Antibody Fv variants against Dictyostelium discoideum gacHH

The target was the Rho GTPase-activating protein gacHH from Dictyostelium discoideum.

Target sequence: SNKESLPFRRDVIEKVINHLRENSLDTEGIFRLSGNMESVRGIVKSFAHGEPNLSFEVHNISNALKHYLRSLDPPLIPYEFFLMLLDARKNEDAETIRNIFWKIPSDNRVVLTLLVDLMVKISENSNVNKMNSKNLSIVFGPTILKPRTPTLDRMALMTETQLQCGIIQTFIEDFHYIF

Starting Fv, numbered sequentially along each chain: VH: EVQLVESGGDLVQPGGSLRLSCAASGFTFSTTWMHWVRQAPGKGLEWVSWISDSSSLIEYADSVKDRFTISRDNAKKSLYLQMTSLRAEDTAVYYCAKDKVSAFDIWGQGTLVTVSS VL: EIVMTQSPATLSVSPGERATLSCRASQSVISDLHWYQQKPGQAPRRLIYYASDRATGIPARFSGSGSGTEFTLTISSLQSEDFAIYYCQQWYDFPPTFGGGTKVEIK

In silico complex, binder last:
């Protein structure tokens, strides 16, 4: 069961992303390496209360953002778009992915645009931070794109997770076309 | 001290099954992505499978995709590889390896799987 | 999948001399390229990650360079413990793949 569904707070997410944009582009393994879990839990709590506490080492902030986004129900990309995006990715159809993106509610689109722009900036500096579009897609695939009802079939689950990562990778690599 | 120790390698007949284990210590296993990599006798390294920290992402090499199952138990700090429908070409030393941002920074000693009539 | 081609297959070098090992990717991996050393009967050990960054504890005589499709591992003054097989590896794109290895042996 989902025992910690957290409220969607656009203003909090924007502040956190802007902080990371200013402080994380040179950080090795950003979003991939773990932080101090006690600190991360406290930071997530501050996000949920609408008063983000950003006075922590940058890995703690990035991990808190990941955990916060994972805890949203509905997820950042609403459930009704899941299967459409997966099908478009399966067909390698970036135009359809773009069209679906623009149907997502405007508050979610703004947050997603800011998040993917951050990922683009990180990936452009991957020689320093080691986080290319593939690494970021693995981190963010299951974080922001989830099915309403998870499949029990092993092979279908593998295919879905590969497609989830592929959609995020398409967002990063084709950012200026899609967004 | 960071350590990975594989076990469960054995001699099996074609079509048989085998379960490999990897015990981890000295690092936070529950936040670490893990891999299996194999090496046939006298040959190079071949990636087999990986699993994310929460098991939400799992991928396999095409050569093993329908026959092998990777899993983990974060409470026991253990990684597993369930192998079925084994073939002669699966004969190899199997290593577990710790991911560090696309590279494999710590490897176990390996466990030998031999598939022969 | 991305094919990694290492050359030469075997490199004979005298102790104290320079060894230069080549790794070529079938398509660009930008800098997502890593080098491992494997001695007989042992597991691989990571030497270089992201083309040029030395892993913790690796002597300065090991250096990596390159980007895109062409990568080089250089051992500036070979020591007796450096005679081993060296592998390159990418995970720029799925699946992770290794080169066929270069065996560095005493001349």

All structures and effects on binding were computed, not measured.

1. VL Y92->E, in CDR-L3, was predicted to be harmless but no improvement, and the starting design remained the current lead. The tyrosine had only grazed target N132 and K134. The glutamate hydrogen-bonded to N132, and VL F94 gained contact with target K134 and I138. However, the new charge lay near target E173, where repulsion may have offset these gains.

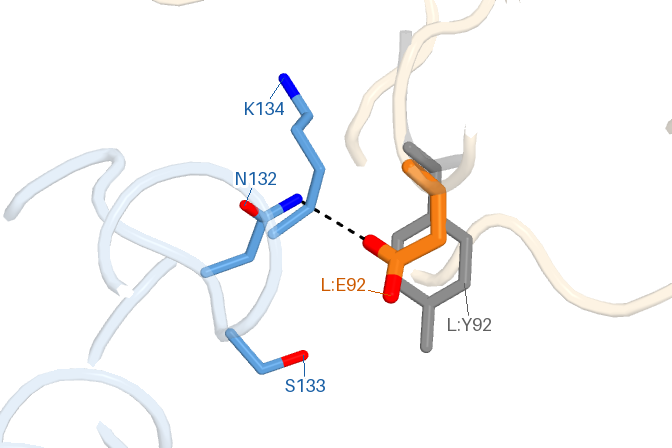
VL Y92->E with target N132, S133 and K134, showing the old side chain in gray, the new one in orange and target residues in blue. The close-ups each come from a single predicted structure, whose polar contacts are dashed; only those that persist from model to model count as bonds in the text.

2. The CDR-H3 edit VH S102->N was predicted to be harmful and was dropped. Serine had hydrogen-bonded to target K134 and N135. Asparagine can form similar bonds, but this design could not be placed reliably on the target, so its contacts offered no explanation.

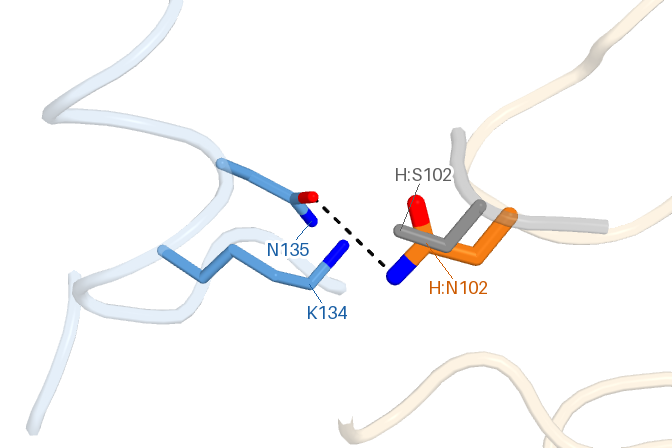
VH S102->N beside target K134 and N135.

3. VH S102->E was predicted to be probably harmful, leaving the current lead unchanged. An acid might have paired with target K134, to which the serine had bonded, yet no dependable model of the complex emerged. The long glutamate side chain may have fitted poorly in the space that serine occupied.

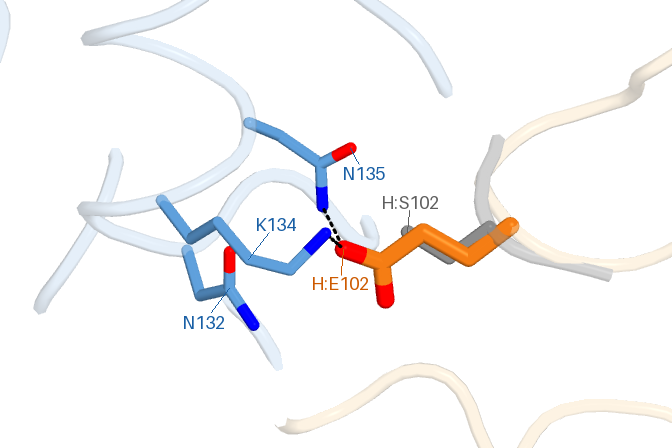
VH S102->E with target N132, K134 and N135.

4. VH S102->D was predicted to be helpful, and this design became the current lead. Aspartate kept the hydrogen bond to target N135 and replaced the one to target K134 with a salt bridge. Packing was lost between VH E59 and target Q162 and between VL W91 and target K134. The contrast with glutamate suggested that negative charge suited this site when carried on a short side chain.

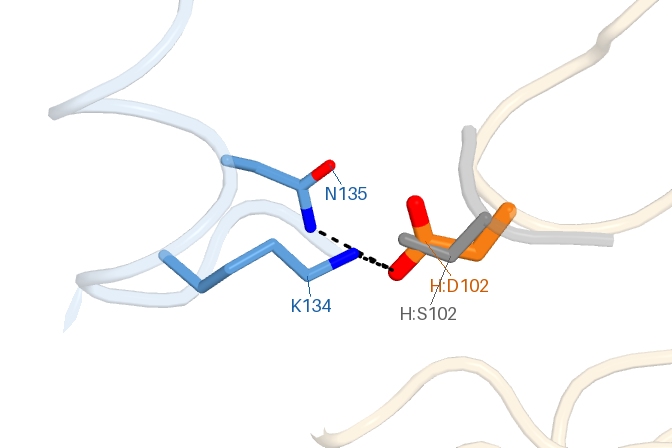
VH S102->D beside target K134 and N135.

5. For VH D99->V, also in CDR-H3, the predicted effect was very harmful, and the aspartate was retained. It had formed a salt bridge with target R32, whereas the valine design had no trustworthy binding geometry. A nonpolar side chain can neither balance arginine's charge nor accept its hydrogen bonds, which probably accounted for the loss.

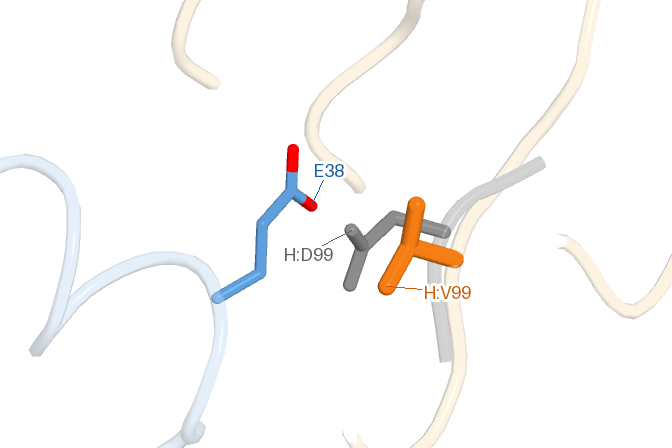
VH D99->V with target E38, the old binder laid onto the new pose.

6. VH D102->H was predicted to be severely harmful and was discarded. The aspartate had paired with target K134 and hydrogen-bonded to target N135; with histidine, the placement of the Fv became uncertain. Removing the negative charge and adding a bulky ring may both have contributed.

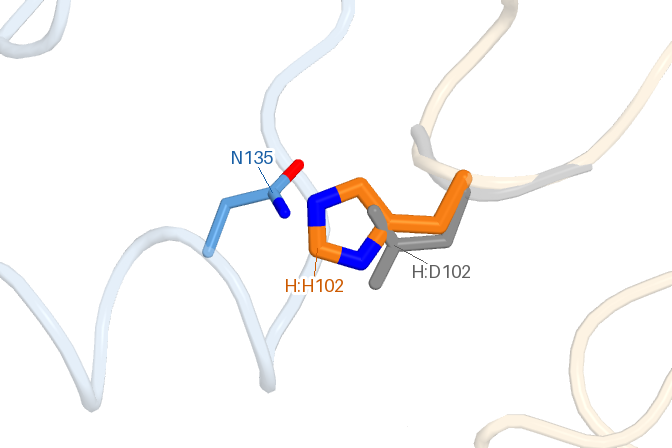
VH D102->H with target N135, the old binder superimposed on the new pose.

7. In CDR-L3, VL F94->W was predicted to be helpful and was carried forward. Phenylalanine had made no consistent contact with the target, but the larger indole reached the hydrophobic side chain of target I138. VH E59 also gained a hydrogen bond to target Q162, and VL W91 again rested against target K134. Better coverage of I138 was a plausible source of the gain.

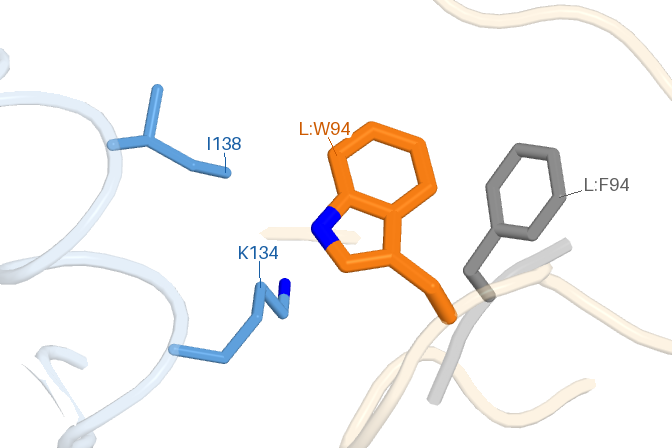
VL F94->W near target K134 and I138.

8. Together, VH L57->I in CDR-H2 and VH D102->N were predicted to be harmless, with no net gain, and neither was kept. Isoleucine preserved the leucine's contacts with target I138, T161 and C165 and added P142. In the current lead, VH D102 formed salt bridges with both target R32 and K134; asparagine replaced these with hydrogen bonds and kept the bond to target N135. Its tolerance here, unlike in design 2, may have depended on the accompanying edit or on VL W94.

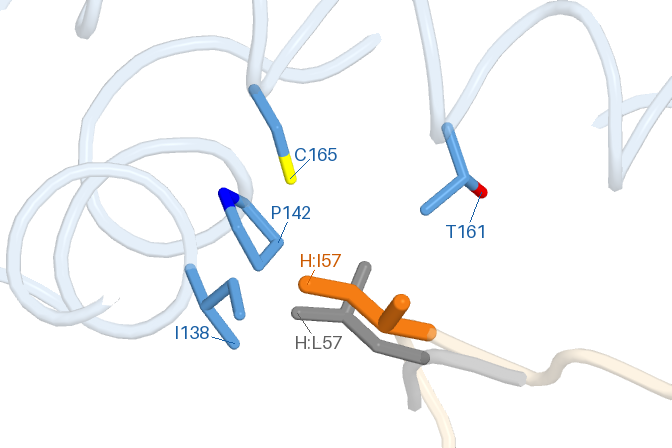
VH L57->I among target I138, P142, T161 and C165.

9. The combination of VH W50->Y in CDR-H2 and VL W91->E in CDR-L3 was predicted to be very harmful and was rejected. VH W50 had lain against target I138, while VL W91 had packed against target K134 and made a backbone hydrogen bond with it. The edited Fv found no reliable position on the target. Loss of aromatic surface was a likely cause, but the effect could not be assigned to either edit alone.

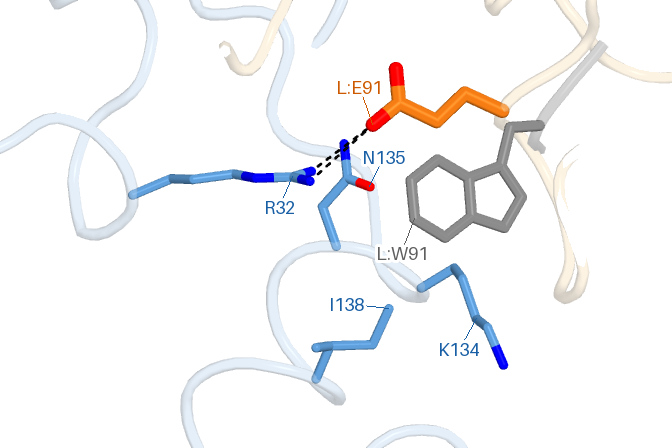
VL W91->E with target R32, K134, N135 and I138.

10. VH L57->A was predicted to be neutral, so the current lead stood. Where leucine had touched target I138, T161 and C165, alanine reached only T161. Other contacts shifted, with VH W33 meeting target V139 and VH I58 meeting target L157, while VH E59 lost its hydrogen bond to target Q162. A large side chain therefore appeared unnecessary at VH position 57.

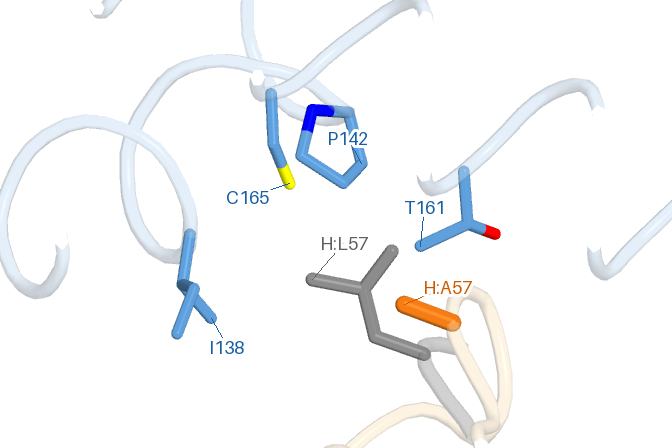
VH L57->A among target I138, P142, T161 and C165.

11. VH L57->V and the CDR-L1 edit VL I30->R were jointly predicted to be helpful, and both entered the current lead. Valine retained contact with target I138, T161 and C165 and added P142, which neighbouring VH S56 now also met. VL I30 had only brushed target N127, and the arginine was similarly peripheral, near target S123, E124 and S126. A closer fit around P142 or attraction to acidic E124 could have contributed, but the edits were not tested separately.

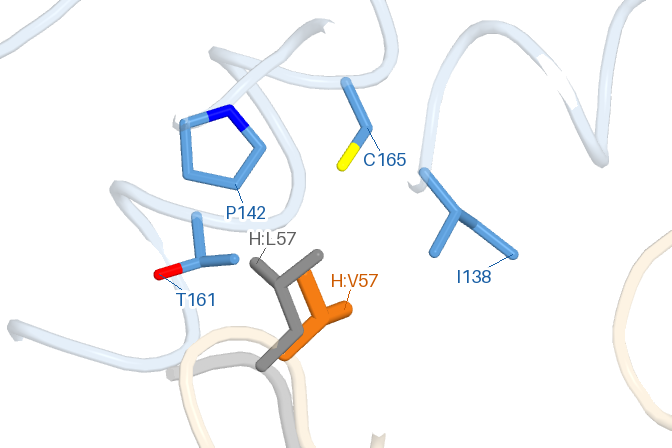
VH L57->V among target I138, P142, T161 and C165.

12. The CDR-H2 edit VH I58->W was predicted to be harmless but brought no advantage and was not kept. Isoleucine had scarcely reached target M158, whereas tryptophan lay across target R154, L157 and M158. Meanwhile, VH S56 lost contact with target P142, and VH V57 with target I138. The larger residue seemed to trade packing in one area for packing in another.

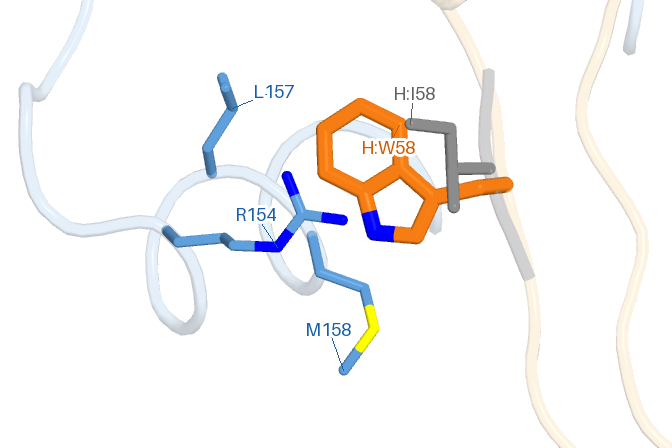
VH I58->W beside target R154, L157 and M158.

13. With VL D53->E, in CDR-L2, predicted binding was essentially unchanged, and the aspartate stayed. Both acids formed a salt bridge with target K130, suggesting that this pairing tolerated either length. Glutamate also approached the like charge of target E28, which may have cancelled any benefit from a new backbone hydrogen bond between VL Y92 and target N132.

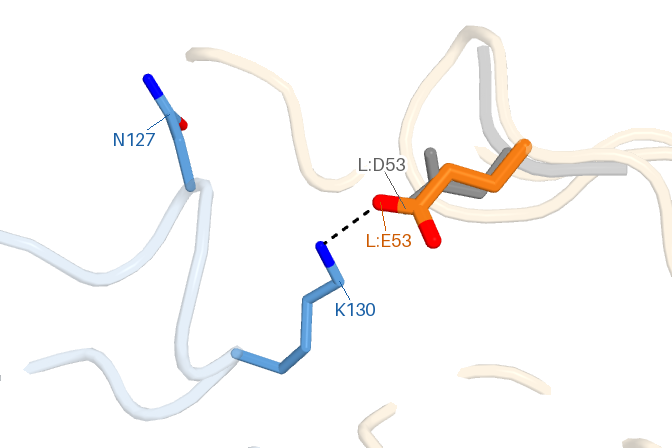
VL D53->E with target N127 and K130.

14. VH S54->D, in CDR-H2, was predicted to be helpful and joined the current lead. Serine had lacked a steady partner, while aspartate lay against target R70 and formed a salt bridge with it. Among other shifts, VH T31 gained a hydrogen bond to target S34, and VH Y60 lost one to target R154. The added charge pair was the most direct explanation.

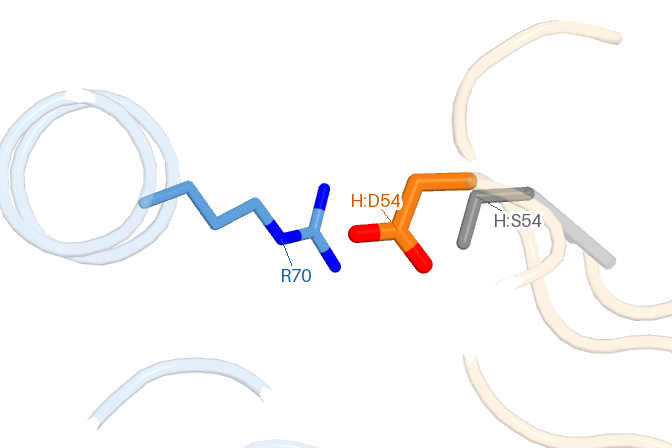
VH S54->D beside target R70.

15. The predicted effect of VH W50->F was helpful, and the edit was retained. Both rings contacted target I138. With the smaller one in place, VL W91 also reached I138, and VH W33 met target N135. Phenylalanine may have preserved the hydrophobic contact while leaving the surrounding tryptophans room to settle against the target.

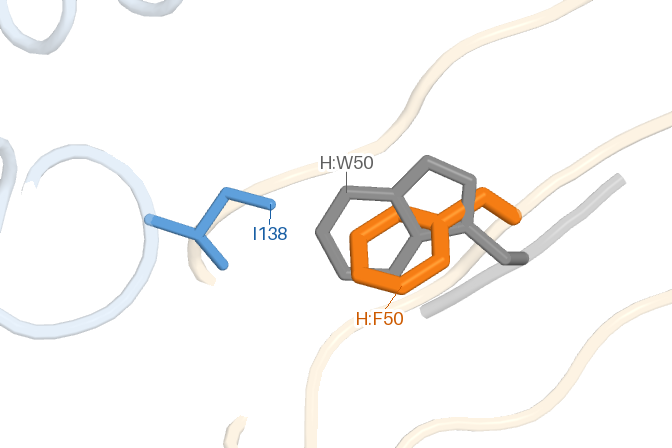
VH W50->F beside target I138.

16. In CDR-H3, VH V101->D was predicted to be slightly harmful and was set aside. Valine had rested against target K130. Aspartate kept that contact without forming a salt bridge and also pressed against acidic target E28, while VH D102 lost its hydrogen bond to target N135. Repulsion from E28 probably outweighed any attraction to the lysine.

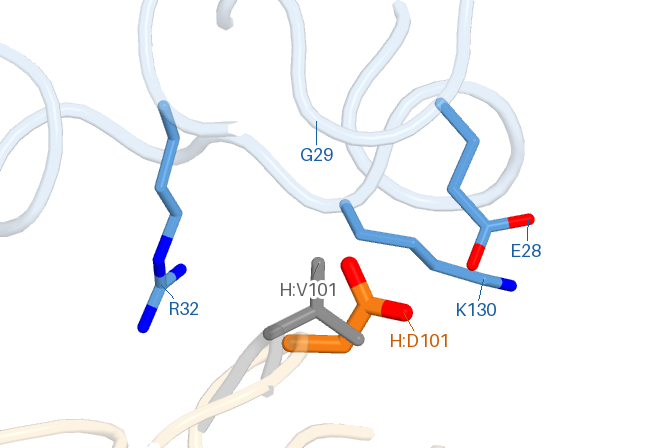
VH V101->D with target E28, G29, R32 and K130.

17. VL W94->M was predicted to be harmless, though it did not displace the current lead. Tryptophan had packed against target I138, whereas methionine made no persistent target contact. The contacts did not explain why this loss was tolerated, and the result suggested that the indole was dispensable in this background, despite the gain in design 7.

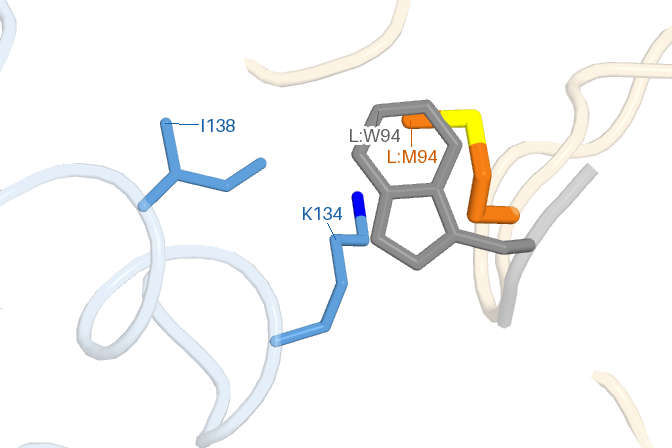
VL W94->M near target K134 and I138.

18. VH D99->S was predicted to be strongly harmful and was not adopted. The edit removed the salt bridge to target R32, and the complex could no longer be modelled with confidence. Since both polar serine and nonpolar valine caused large losses, the negative charge was probably what this position required.

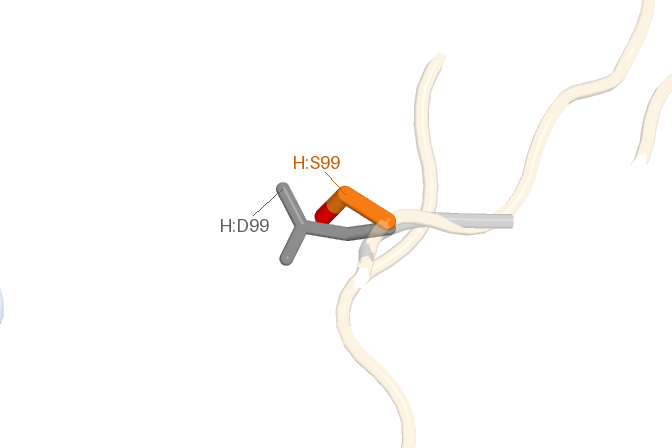
VH D99->S, with the old binder laid onto the new pose and no target residue close enough to be drawn.

Design 15 was the best overall, with a confidently modelled interface and far better predicted binding than the start. It carried VH W50->F, S54->D, L57->V and S102->D, together with VL I30->R and F94->W.

Final Fv: VH: EVQLVESGGDLVQPGGSLRLSCAASGFTFSTTWMHWVRQAPGKGLEWVSFISDDSSVIEYADSVKDRFTISRDNAKKSLYLQMTSLRAEDTAVYYCAKDKVDAFDIWGQGTLVTVSS VL: EIVMTQSPATLSVSPGERATLSCRASQSVRSDLHWYQQKPGQAPRRLIYYASDRATGIPARFSGSGSGTEFTLTISSLQSEDFAIYYCQQWYDWPPTFGGGTKVEIK

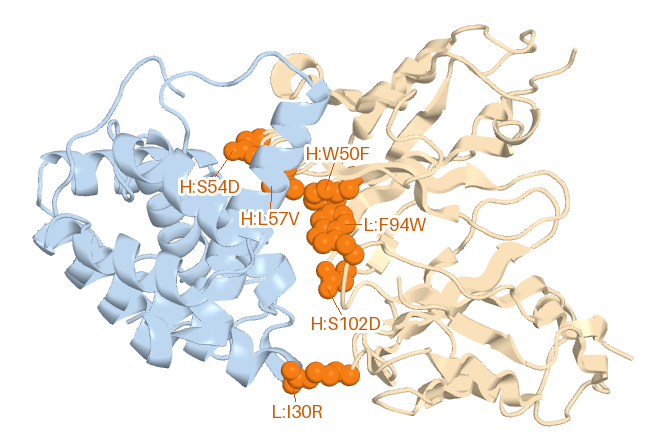
The whole final complex, with the target in pale blue, the binder in pale orange and side chains that differ from the start as orange spheres.

The predictions favored acidic side chains facing the target's basic residues. The clearest case was VH D99 opposite target R32. Aspartate was also preferred at VH position 102, where it engaged target R32, K134 and N135, although asparagine was tolerated in one combination. VH D54 paired with target R70, alongside the unedited VH D53 at target K66 and R70. At VL position 53, either acid served target K130.

Around target I138, the predictions favored a hydrophobic cluster of VH W33, F50 and V57 with VL W91 and W94. Fit appeared to matter more than size: phenylalanine outranked tryptophan at VH position 50, a small aliphatic residue sufficed at VH position 57, and extra bulk at VH position 58 brought no gain. At VL position 94, tryptophan outranked phenylalanine, and methionine later matched it.

The changes to avoid, by these predictions, were removing the charge of VH D99, placing histidine or probably glutamate at VH position 102, and combining VH W50->Y with VL W91->E. Acids introduced near target E28 or E173 gave no benefit or a slight penalty, so added negative charge was favored where a short side chain could reach a basic partner without approaching a target acid.